Engineer: The target is a Panacea domain-containing protein from Pseudomonadota: MTSAIAVAQAFLDLAAKEGRSLTNMQLQKLVFFSHGIHLAAFGEALIHDPVKAWDFGPVIPPLYEKLQRFGRGDVARELAPETRDTLDPAGKEFQAIRAVWKAYGKKDGWSLSEISHLDGSPWDEIWNKRRMRYCEIPNDLIRSYYSDRVKHTGTSQVA

The starting nanobody, numbered sequentially along its chain, is: EVQLVESGGGLVQPGGSLRLSCAASGFSRSFRDMGWFRQAPGQEREFVALIYTGGKDTDYSDSAKGRFTISRDNAKNTVYLQMNSLKPEDTGVYFCAAMQTSEGDSRFIYSIYWGQGTQVTVSS

Structure prediction before any mutation:
């Protein structure tokens, strides 16, 4: 497990290599999606920070607090450079990060928010169906949903 | 067609060693990351070890660190898991896995190709 801030720095580094910037909303969703894929693919949490259901989708409060100073604008490329050493580029954490970057890295914050609101999503379940607004989205719920975003071929029994 | 064939499982006493092999075929030249997972009866499949395309970068579960070593021979498209200091809790079916980011299908973000599994039993 690592921090949401460390994962956000990894996305900022990926964006910088392509000459691009990211916003708070993009980072919240990209970190959340990475956590979902990591749970689904490896059965382990990526981040130790809680994920909560807010008005505009899943939010990770410690990351939100770190990013507030940027408002709706571009986040600094050197958000938390000291965290780079906490993630192994060859590790399973970066596999989830790169998979999400490939799938979603070019989408704007609005598009990513809409994806997080899809019917039956972890956010939708907590926010709309259970009406537990501003509450934690449990890892088991996140894992179950993102299992449909990981393709299993062969004799796999993993869900 | 992708195929992964595990071998090298068996019965071994506690403290013993086994070397698992996984032969891969049907992949393109850019063979992605490979790993090992295991499953005990009535339990979910759990991550054991991962090796990156370059063959030097590895990751391990906490239970595998210091006892297991993953390696690969890219020329043979084969991945190995050297298991030392085996314990009864290591008993299970060991699955080879090949992982890559999904292409051409926007529904999936990540893909895992599984082998058939090989049984490892650690018992006195």
């Amino acid at each position: 497990m690592t921090s949401a801030i460390a994962v956000a720095q990894a996305f900022l580094d990926l964006a910088a290599k392509e000459g691009r910037s990211l916003t708070n909303m993009q980072l919240q969703k990209l970190v959340f999606f990475s956590h979902g894929i990591h749970l689904a693919a490896f059965g382990e949490a990526l981040i130790h920070d809680p994920v909560k259901a807010w008005d505009f989708g899943p939010v990770i409060p410690p990351l939100y607090e770190k990013l507030q100073r940027f408002g709706r604008g571009d986040v600094a490329r050197e958000l938390a450079p000291e965290t780079r050493d906490t993630l192994d580029p060859a590790g399973k954490e970066f596999q989830a990060i790169r998979a999400v970057w490939k799938a979603y890295g070019k989408k704007d914050g609005w598009s990513l928010s809409e994806i997080s609101h899809l019917d039956g999503s972890p956010w939708d379940e907590i926010w709309n169906k259970r009406r537990m607004r501003y509450c934690e989205i449990p890892n088991d719920l996140i894992r179950s949903y993102y299992s449909d975003r990981v393709k299993h071929t062969g004799t796999s029994q993993v869900a | 067609e992708v195929q992964l064939v595990e071998s090298g499982g068996g019965l071994v006493q506690p403290g013993g060693s086994l070397r698992l092999s996984c032969a891969a075929s049907g992949f393109s030249r850019s063979f992605r990351d490979m790993g090992w997972f295991r499953q005990a009866p009535g339990q979910e499949r759990e991550f054991v070890a991962l090796i990156y395309t370059g063959g030097k970068d590895t990751d391990y579960s906490d239970s595998a660190k210091g006892r297991f070593t993953i390696s690969r021979d890219n020329a043979k498209n084969t991945v190995y898991l050297q298991m030392n200091s085996l314990k009864p809790e290591d008993t299970g079916v060991y699955f080879c896995a090949a992982m890559q980011t999904s292409e051409g299908d926007s529904r999936f973000i990540y893909s895992i190709y599984w082998g058939q599994g090989t049984q490892v039993t650690v018992s006195s």

Analyst: Every structure and binding outcome here is computed, not measured.

Engineer: Binder R107 lies near the like-charged target R149, while Y110, also in CDR3, contacts target A41, F42, Q95, A99 and V150. Does R107G/Y110A improve recognition?

Analyst: No, predicted recognition worsens, and no reliable pose emerges. Losing the tyrosine's packing may outweigh any relief of repulsion, though either mutation could be responsible.

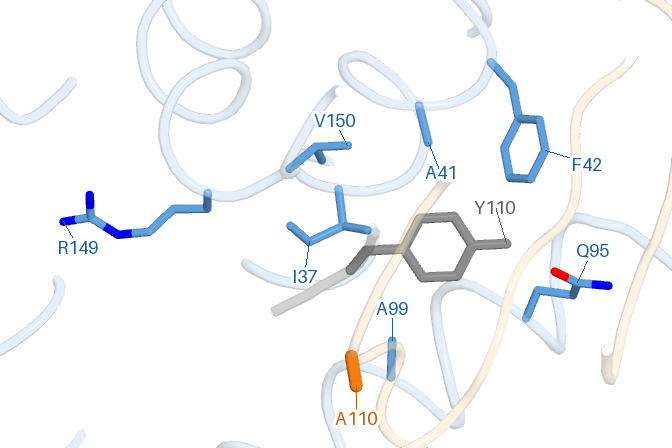
Y110A overlaid on the reference pose near target A41, F42 and Q95, with the old side chain gray, the new orange and target residues blue. In every panel, a dashed line is a polar contact in that particular model; the text counts only contacts that most of the models share.

Engineer: Binder Y110 and I112 both rest against target A41 and V150. Can Y110L/I112A be regarded as beneficial?

Analyst: No, it is predicted to be detrimental. The binder's placement becomes uncertain, perhaps because smaller side chains cannot cover this nonpolar patch.

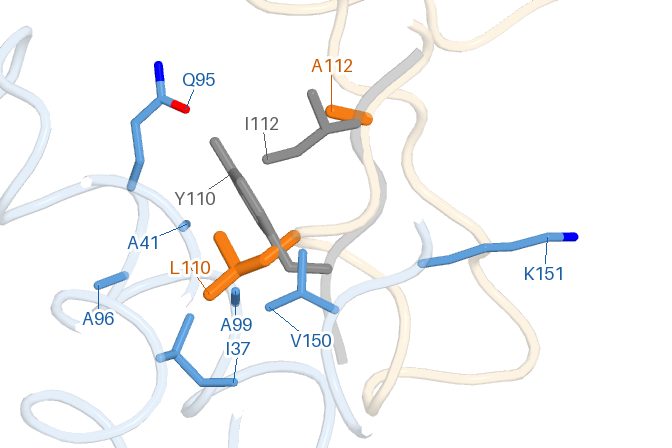
Y110L/I112A overlaid near target A41, Q95 and V150.

Engineer: Beside Y110, binder I109 nestles among target I37, A99, V100, A103, Y104 and R149. Following I109G/Y110D, how does the candidate compare?

Analyst: It is expected to bind worse than the reference, with no dependable pose. Removing one hydrophobic side chain and charging its neighbor probably undermines the packing.

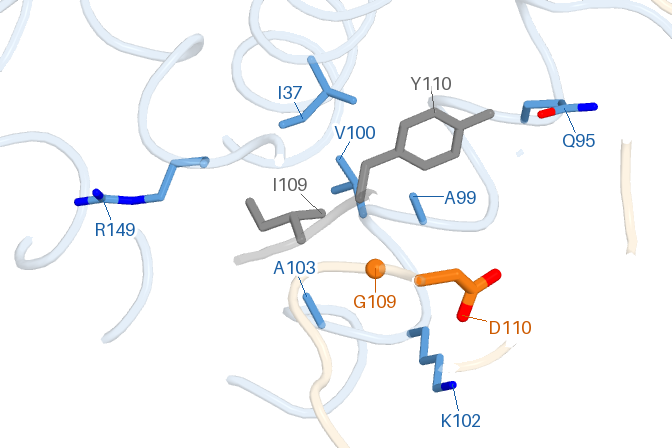
I109G/Y110D overlaid near target I37, A99 and R149.

Engineer: Binder F108 lies along target D148 through K151. Evaluate F108Q.

Analyst: It probably underperforms the reference. Its contacts are uncertain, but flexible, polar glutamine may be a poor substitute for the ring's flat surface.

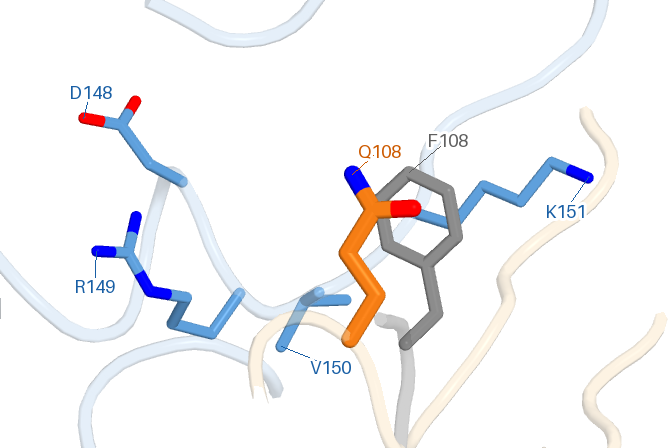
F108Q beside target D148, R149, V150 and K151.

Engineer: Binder F108 and I109 both touch target R149. Is the binder improved by F108E/I109H?

Analyst: It appears not; predicted binding worsens, without a settled pose. Glutamate might pair with nearby positive charges, but making both positions polar likely costs more.

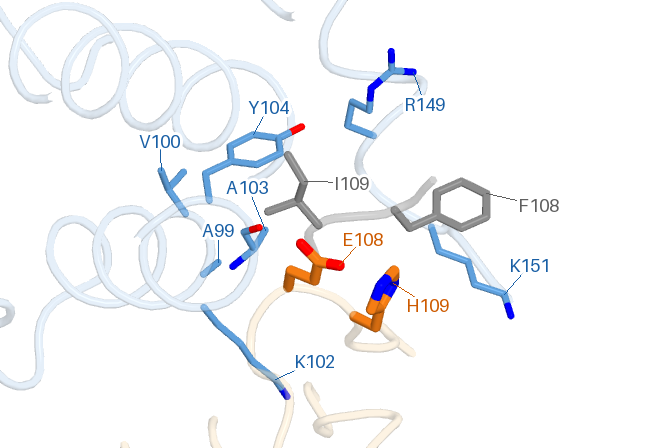
F108E/I109H overlaid near target Y104, R149 and K151.

Engineer: Binder I112 touches target A41 and V150 and pairs its backbone with target K151 and T153. Classify I112A alone.

Analyst: Affinity-reducing, by prediction. No convincing pose results. Alanine can form the same backbone bonds, so the larger side chain seems to matter.

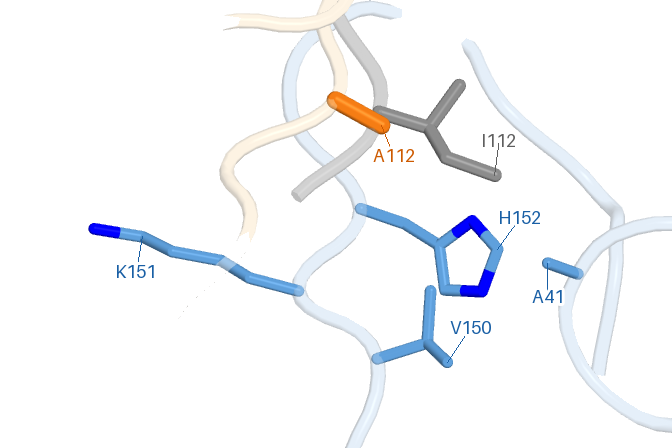
I112A overlaid near target A41 and V150.

Engineer: Binder D33, in CDR1, touches and hydrogen-bonds to target Q95. Does D33F improve recognition?

Analyst: Yes, predicted recognition improves greatly, making this the reference. Phenylalanine meets target A90 as well as Q95, suggesting that this surface prefers a ring to a charge. Elsewhere, binder W114 and G115 gain backbone bonds to target T155 and S156, while binder Y110 loses its hydrogen bond to target Q95 and its contact with V150.

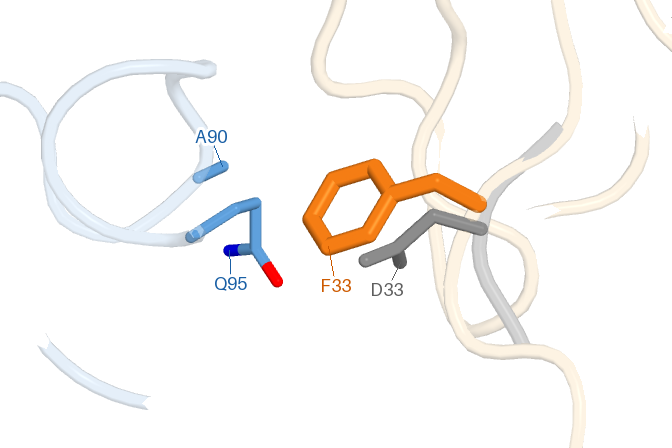
D33F beside target A90 and Q95.

Engineer: Binder S102 hydrogen-bonds through its backbone to target K102, and F108 still covers target D148 through K151. Is S102R/F108M beneficial?

Analyst: No, it is predicted to be strongly detrimental, leaving no trustworthy pose. Arginine may repel target K102, or methionine may fail to replace the ring.

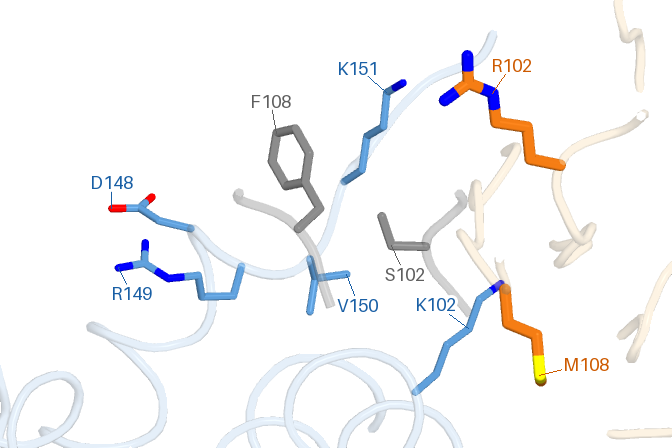
S102R/F108M overlaid near target K102, R149 and K151.

Engineer: Binder T101, in CDR3, touches target A99 and hydrogen-bonds to K102. How does T101I compare?

Analyst: It is predicted to bind better and becomes the reference. Isoleucine reaches target Q95, R98, A99 and K102. Broader packing along this helix apparently outweighs losing the hydrogen bond, along with binder I109's contacts with target V100 and A103.

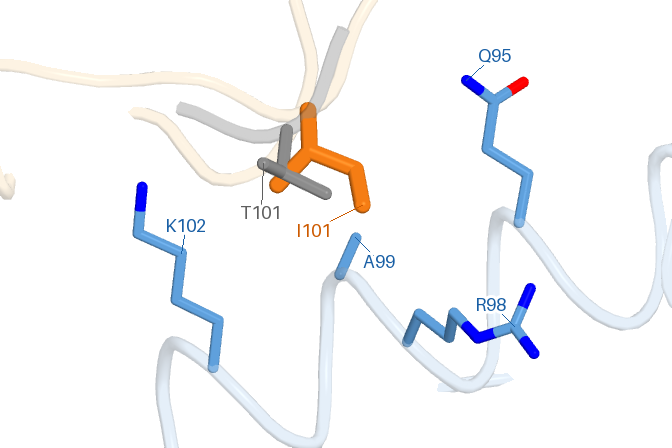
T101I beside target Q95, R98, A99 and K102.

Engineer: Binder I109 now sits against target I37, A99, Y104 and R149, while S111 grazes target K151. Evaluate I109K/S111Y.

Analyst: It probably underperforms the reference by far, and its placement is unresolved. Lysine in a largely hydrophobic pocket is a plausible cause, although the bulky tyrosine could contribute.

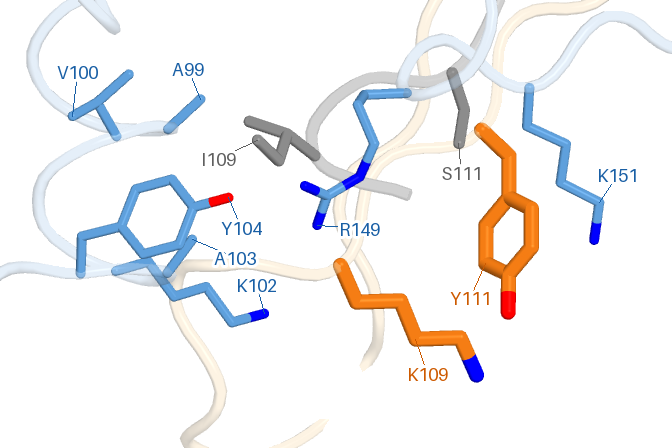
I109K/S111Y overlaid near target A99, Y104 and K151.

Engineer: Binder Y110 contacts target A41 and F42 and again hydrogen-bonds to Q95, beside the lightly engaged binder S111. Is Y110W/S111K an improvement?

Analyst: It appears not; predicted binding worsens sharply, with no clear pose. Tryptophan may be too large for the site, or lysine may repel target K151.

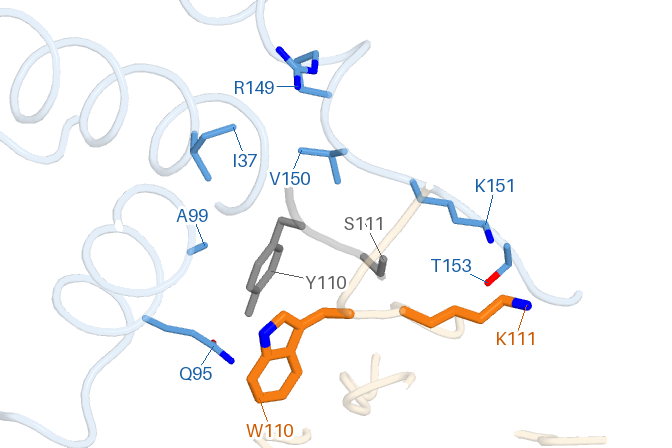
Y110W/S111K overlaid near target Q95, V150 and K151.

Engineer: In this reference, binder I112's side chain leans on target V150. Classify I112A here.

Analyst: Strongly affinity-reducing, as modelled. Alanine keeps the backbone bonds to target K151 and T153 but loses V150. Binder M99 gains contact with target F42, yet binder S106, Y113 and W114 each lose an interaction. Isoleucine probably steadies this whole stretch.

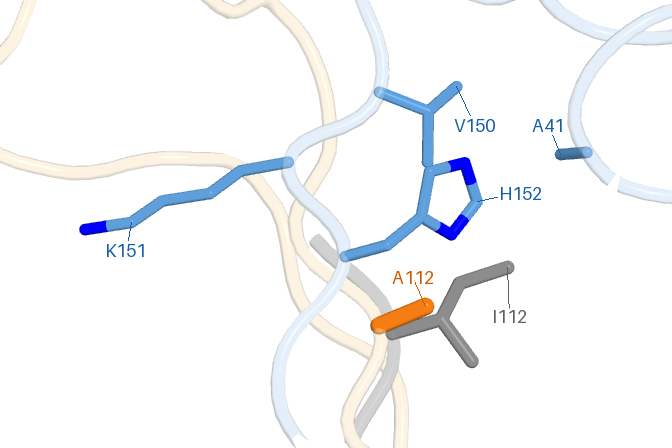
I112A beside target A41, V150 and K151.

Engineer: Binder R32, in CDR1, only brushes target Q95. Does R32K improve recognition?

Analyst: No; predicted recognition is essentially unaffected, so the reference stays. Lysine makes no lasting contact, and there was probably little to lose.

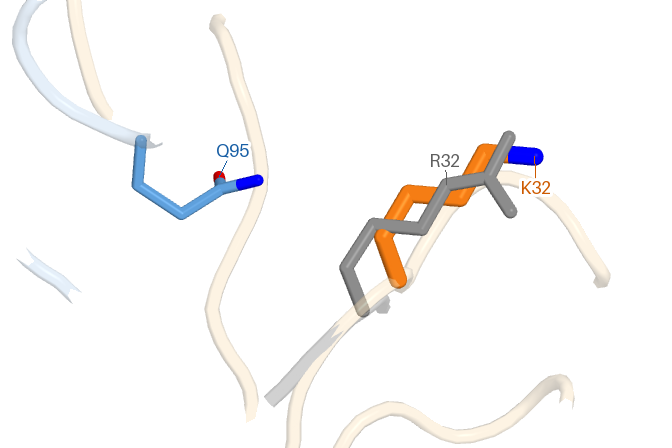
R32K near target Q95.

Engineer: Binder S106, in CDR3, hydrogen-bonds through its backbone to target R149. Can S106Q be considered beneficial?

Analyst: No, it is predicted to be detrimental. The bond disappears and glutamine only skims that arginine. Small serine may better accommodate the loop's shape.

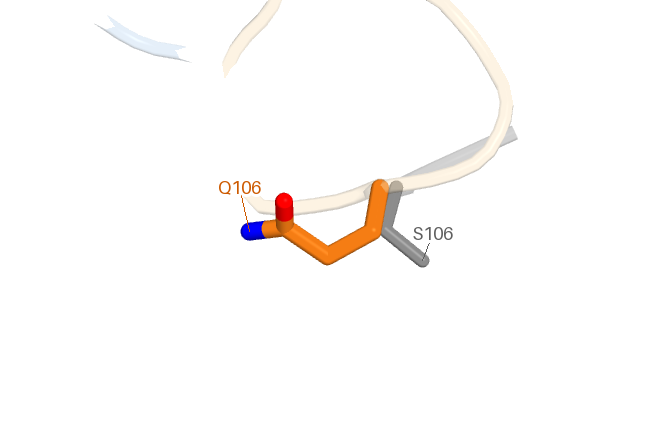
S106Q, with no target residue close enough to draw.

Engineer: Binder I101 lies along the target helix from Q95 to K102, and Y113 against target T153 and G154. How does I101V/Y113R compare?

Analyst: It is expected to bind comparably and is not carried forward. Valine keeps the helix contacts except target Q95, while arginine hydrogen-bonds to target T153 and touches G154. Both may be tolerated, or their effects may cancel.

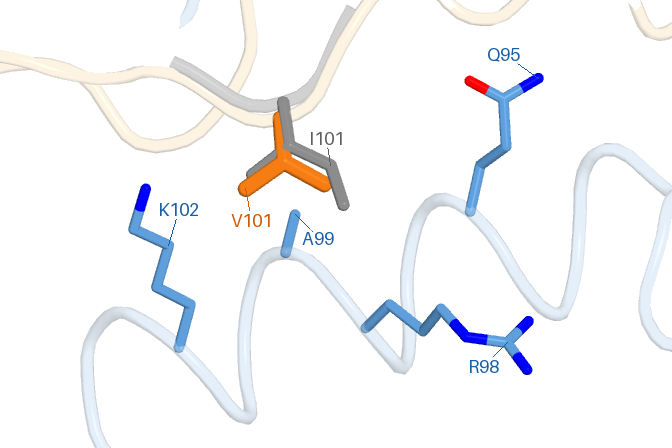
I101V beside target Q95, R98, A99 and K102.

Engineer: Binder R107 makes a backbone hydrogen bond to target R149. Evaluate R107Q.

Analyst: It probably falls far below the reference, and no reliable pose is found. The contacts do not explain this, since glutamine could make the same backbone bond.

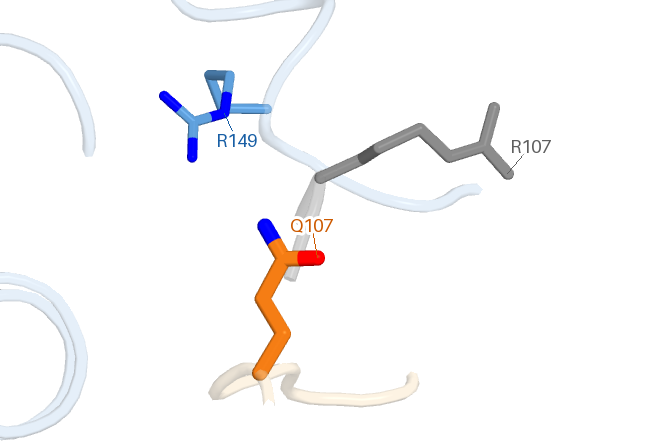
R107Q overlaid near target R149.

Engineer: Binder I112 covers target V150 beside the paired backbones. Is the binder improved by I112E?

Analyst: It appears not; predicted binding is much worse, and the pose is uncertain. Glutamate probably sacrifices hydrophobic packing, as alanine does, while adding a charge that is costly to bury.

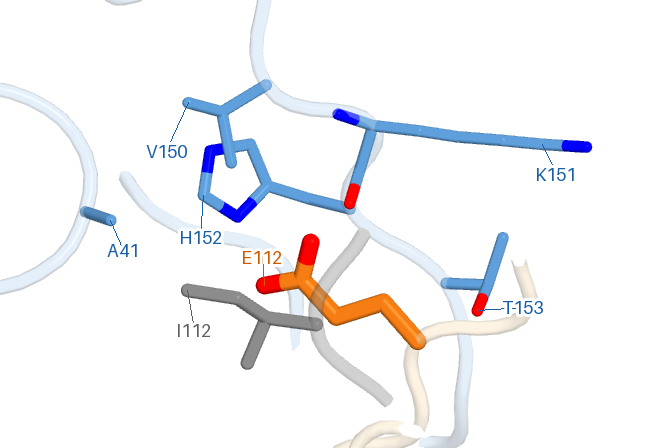
I112E overlaid near target A41, V150 and T153.

Engineer: Binder D57, in CDR2, touches target A90 near the like-charged D88, while binder Y113 meets target T153 and G154. Classify D57Y/Y113H.

Analyst: Strongly affinity-enhancing in the predictions, so it becomes the reference. Tyrosine spreads over target D88, A90 and G91, and histidine keeps the old contacts while hydrogen-bonding to target T153. Binder R32 and F33 also gain packing, although R32 approaches the positive target R98. Replacing repulsion with ring contact plausibly helps, but neither mutation appears alone.

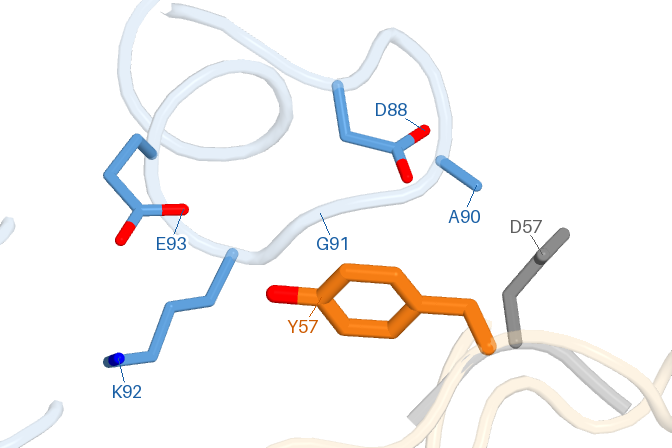
D57Y beside target D88, A90 and G91.

Engineer: Which candidate ranks highest overall?

Analyst: D33F/D57Y/T101I/Y113H, which has a confidently modelled interface and is predicted to bind far better than the start: EVQLVESGGGLVQPGGSLRLSCAASGFSRSFRFMGWFRQAPGQEREFVALIYTGGKYTDYSDSAKGRFTISRDNAKNTVYLQMNSLKPEDTGVYFCAAMQISEGDSRFIYSIHWGQGTQVTVSS

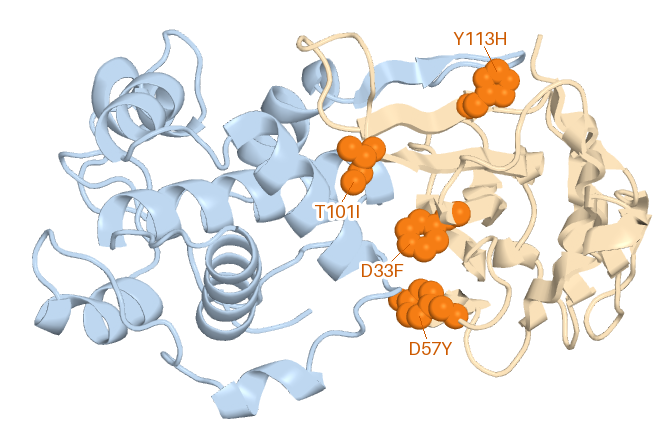
The whole final complex, with the target pale blue, the binder pale orange and side chains differing from the start as orange spheres.

Engineer: What does this target want from a binder?

Analyst: The predictions favor a CDR3 whose backbone pairs with target R149, K151 and T153, supported by aromatic F108 and Y110 and branched, hydrophobic I109 and I112. They also favor a branched nonpolar residue at binder position 101 against the helix, and rings at binder positions 33 and 57 over the loop around target A90. Support for Y57 comes only jointly with H113, whose position seems to accept varied side chains.

They favor keeping binder S106 and R107, and avoiding glutamine at 108 and a small or acidic residue at 112. Shrinking or charging binder positions 109 and 110, or enlarging 110, also looks unfavorable, although that evidence comes entirely from paired mutations.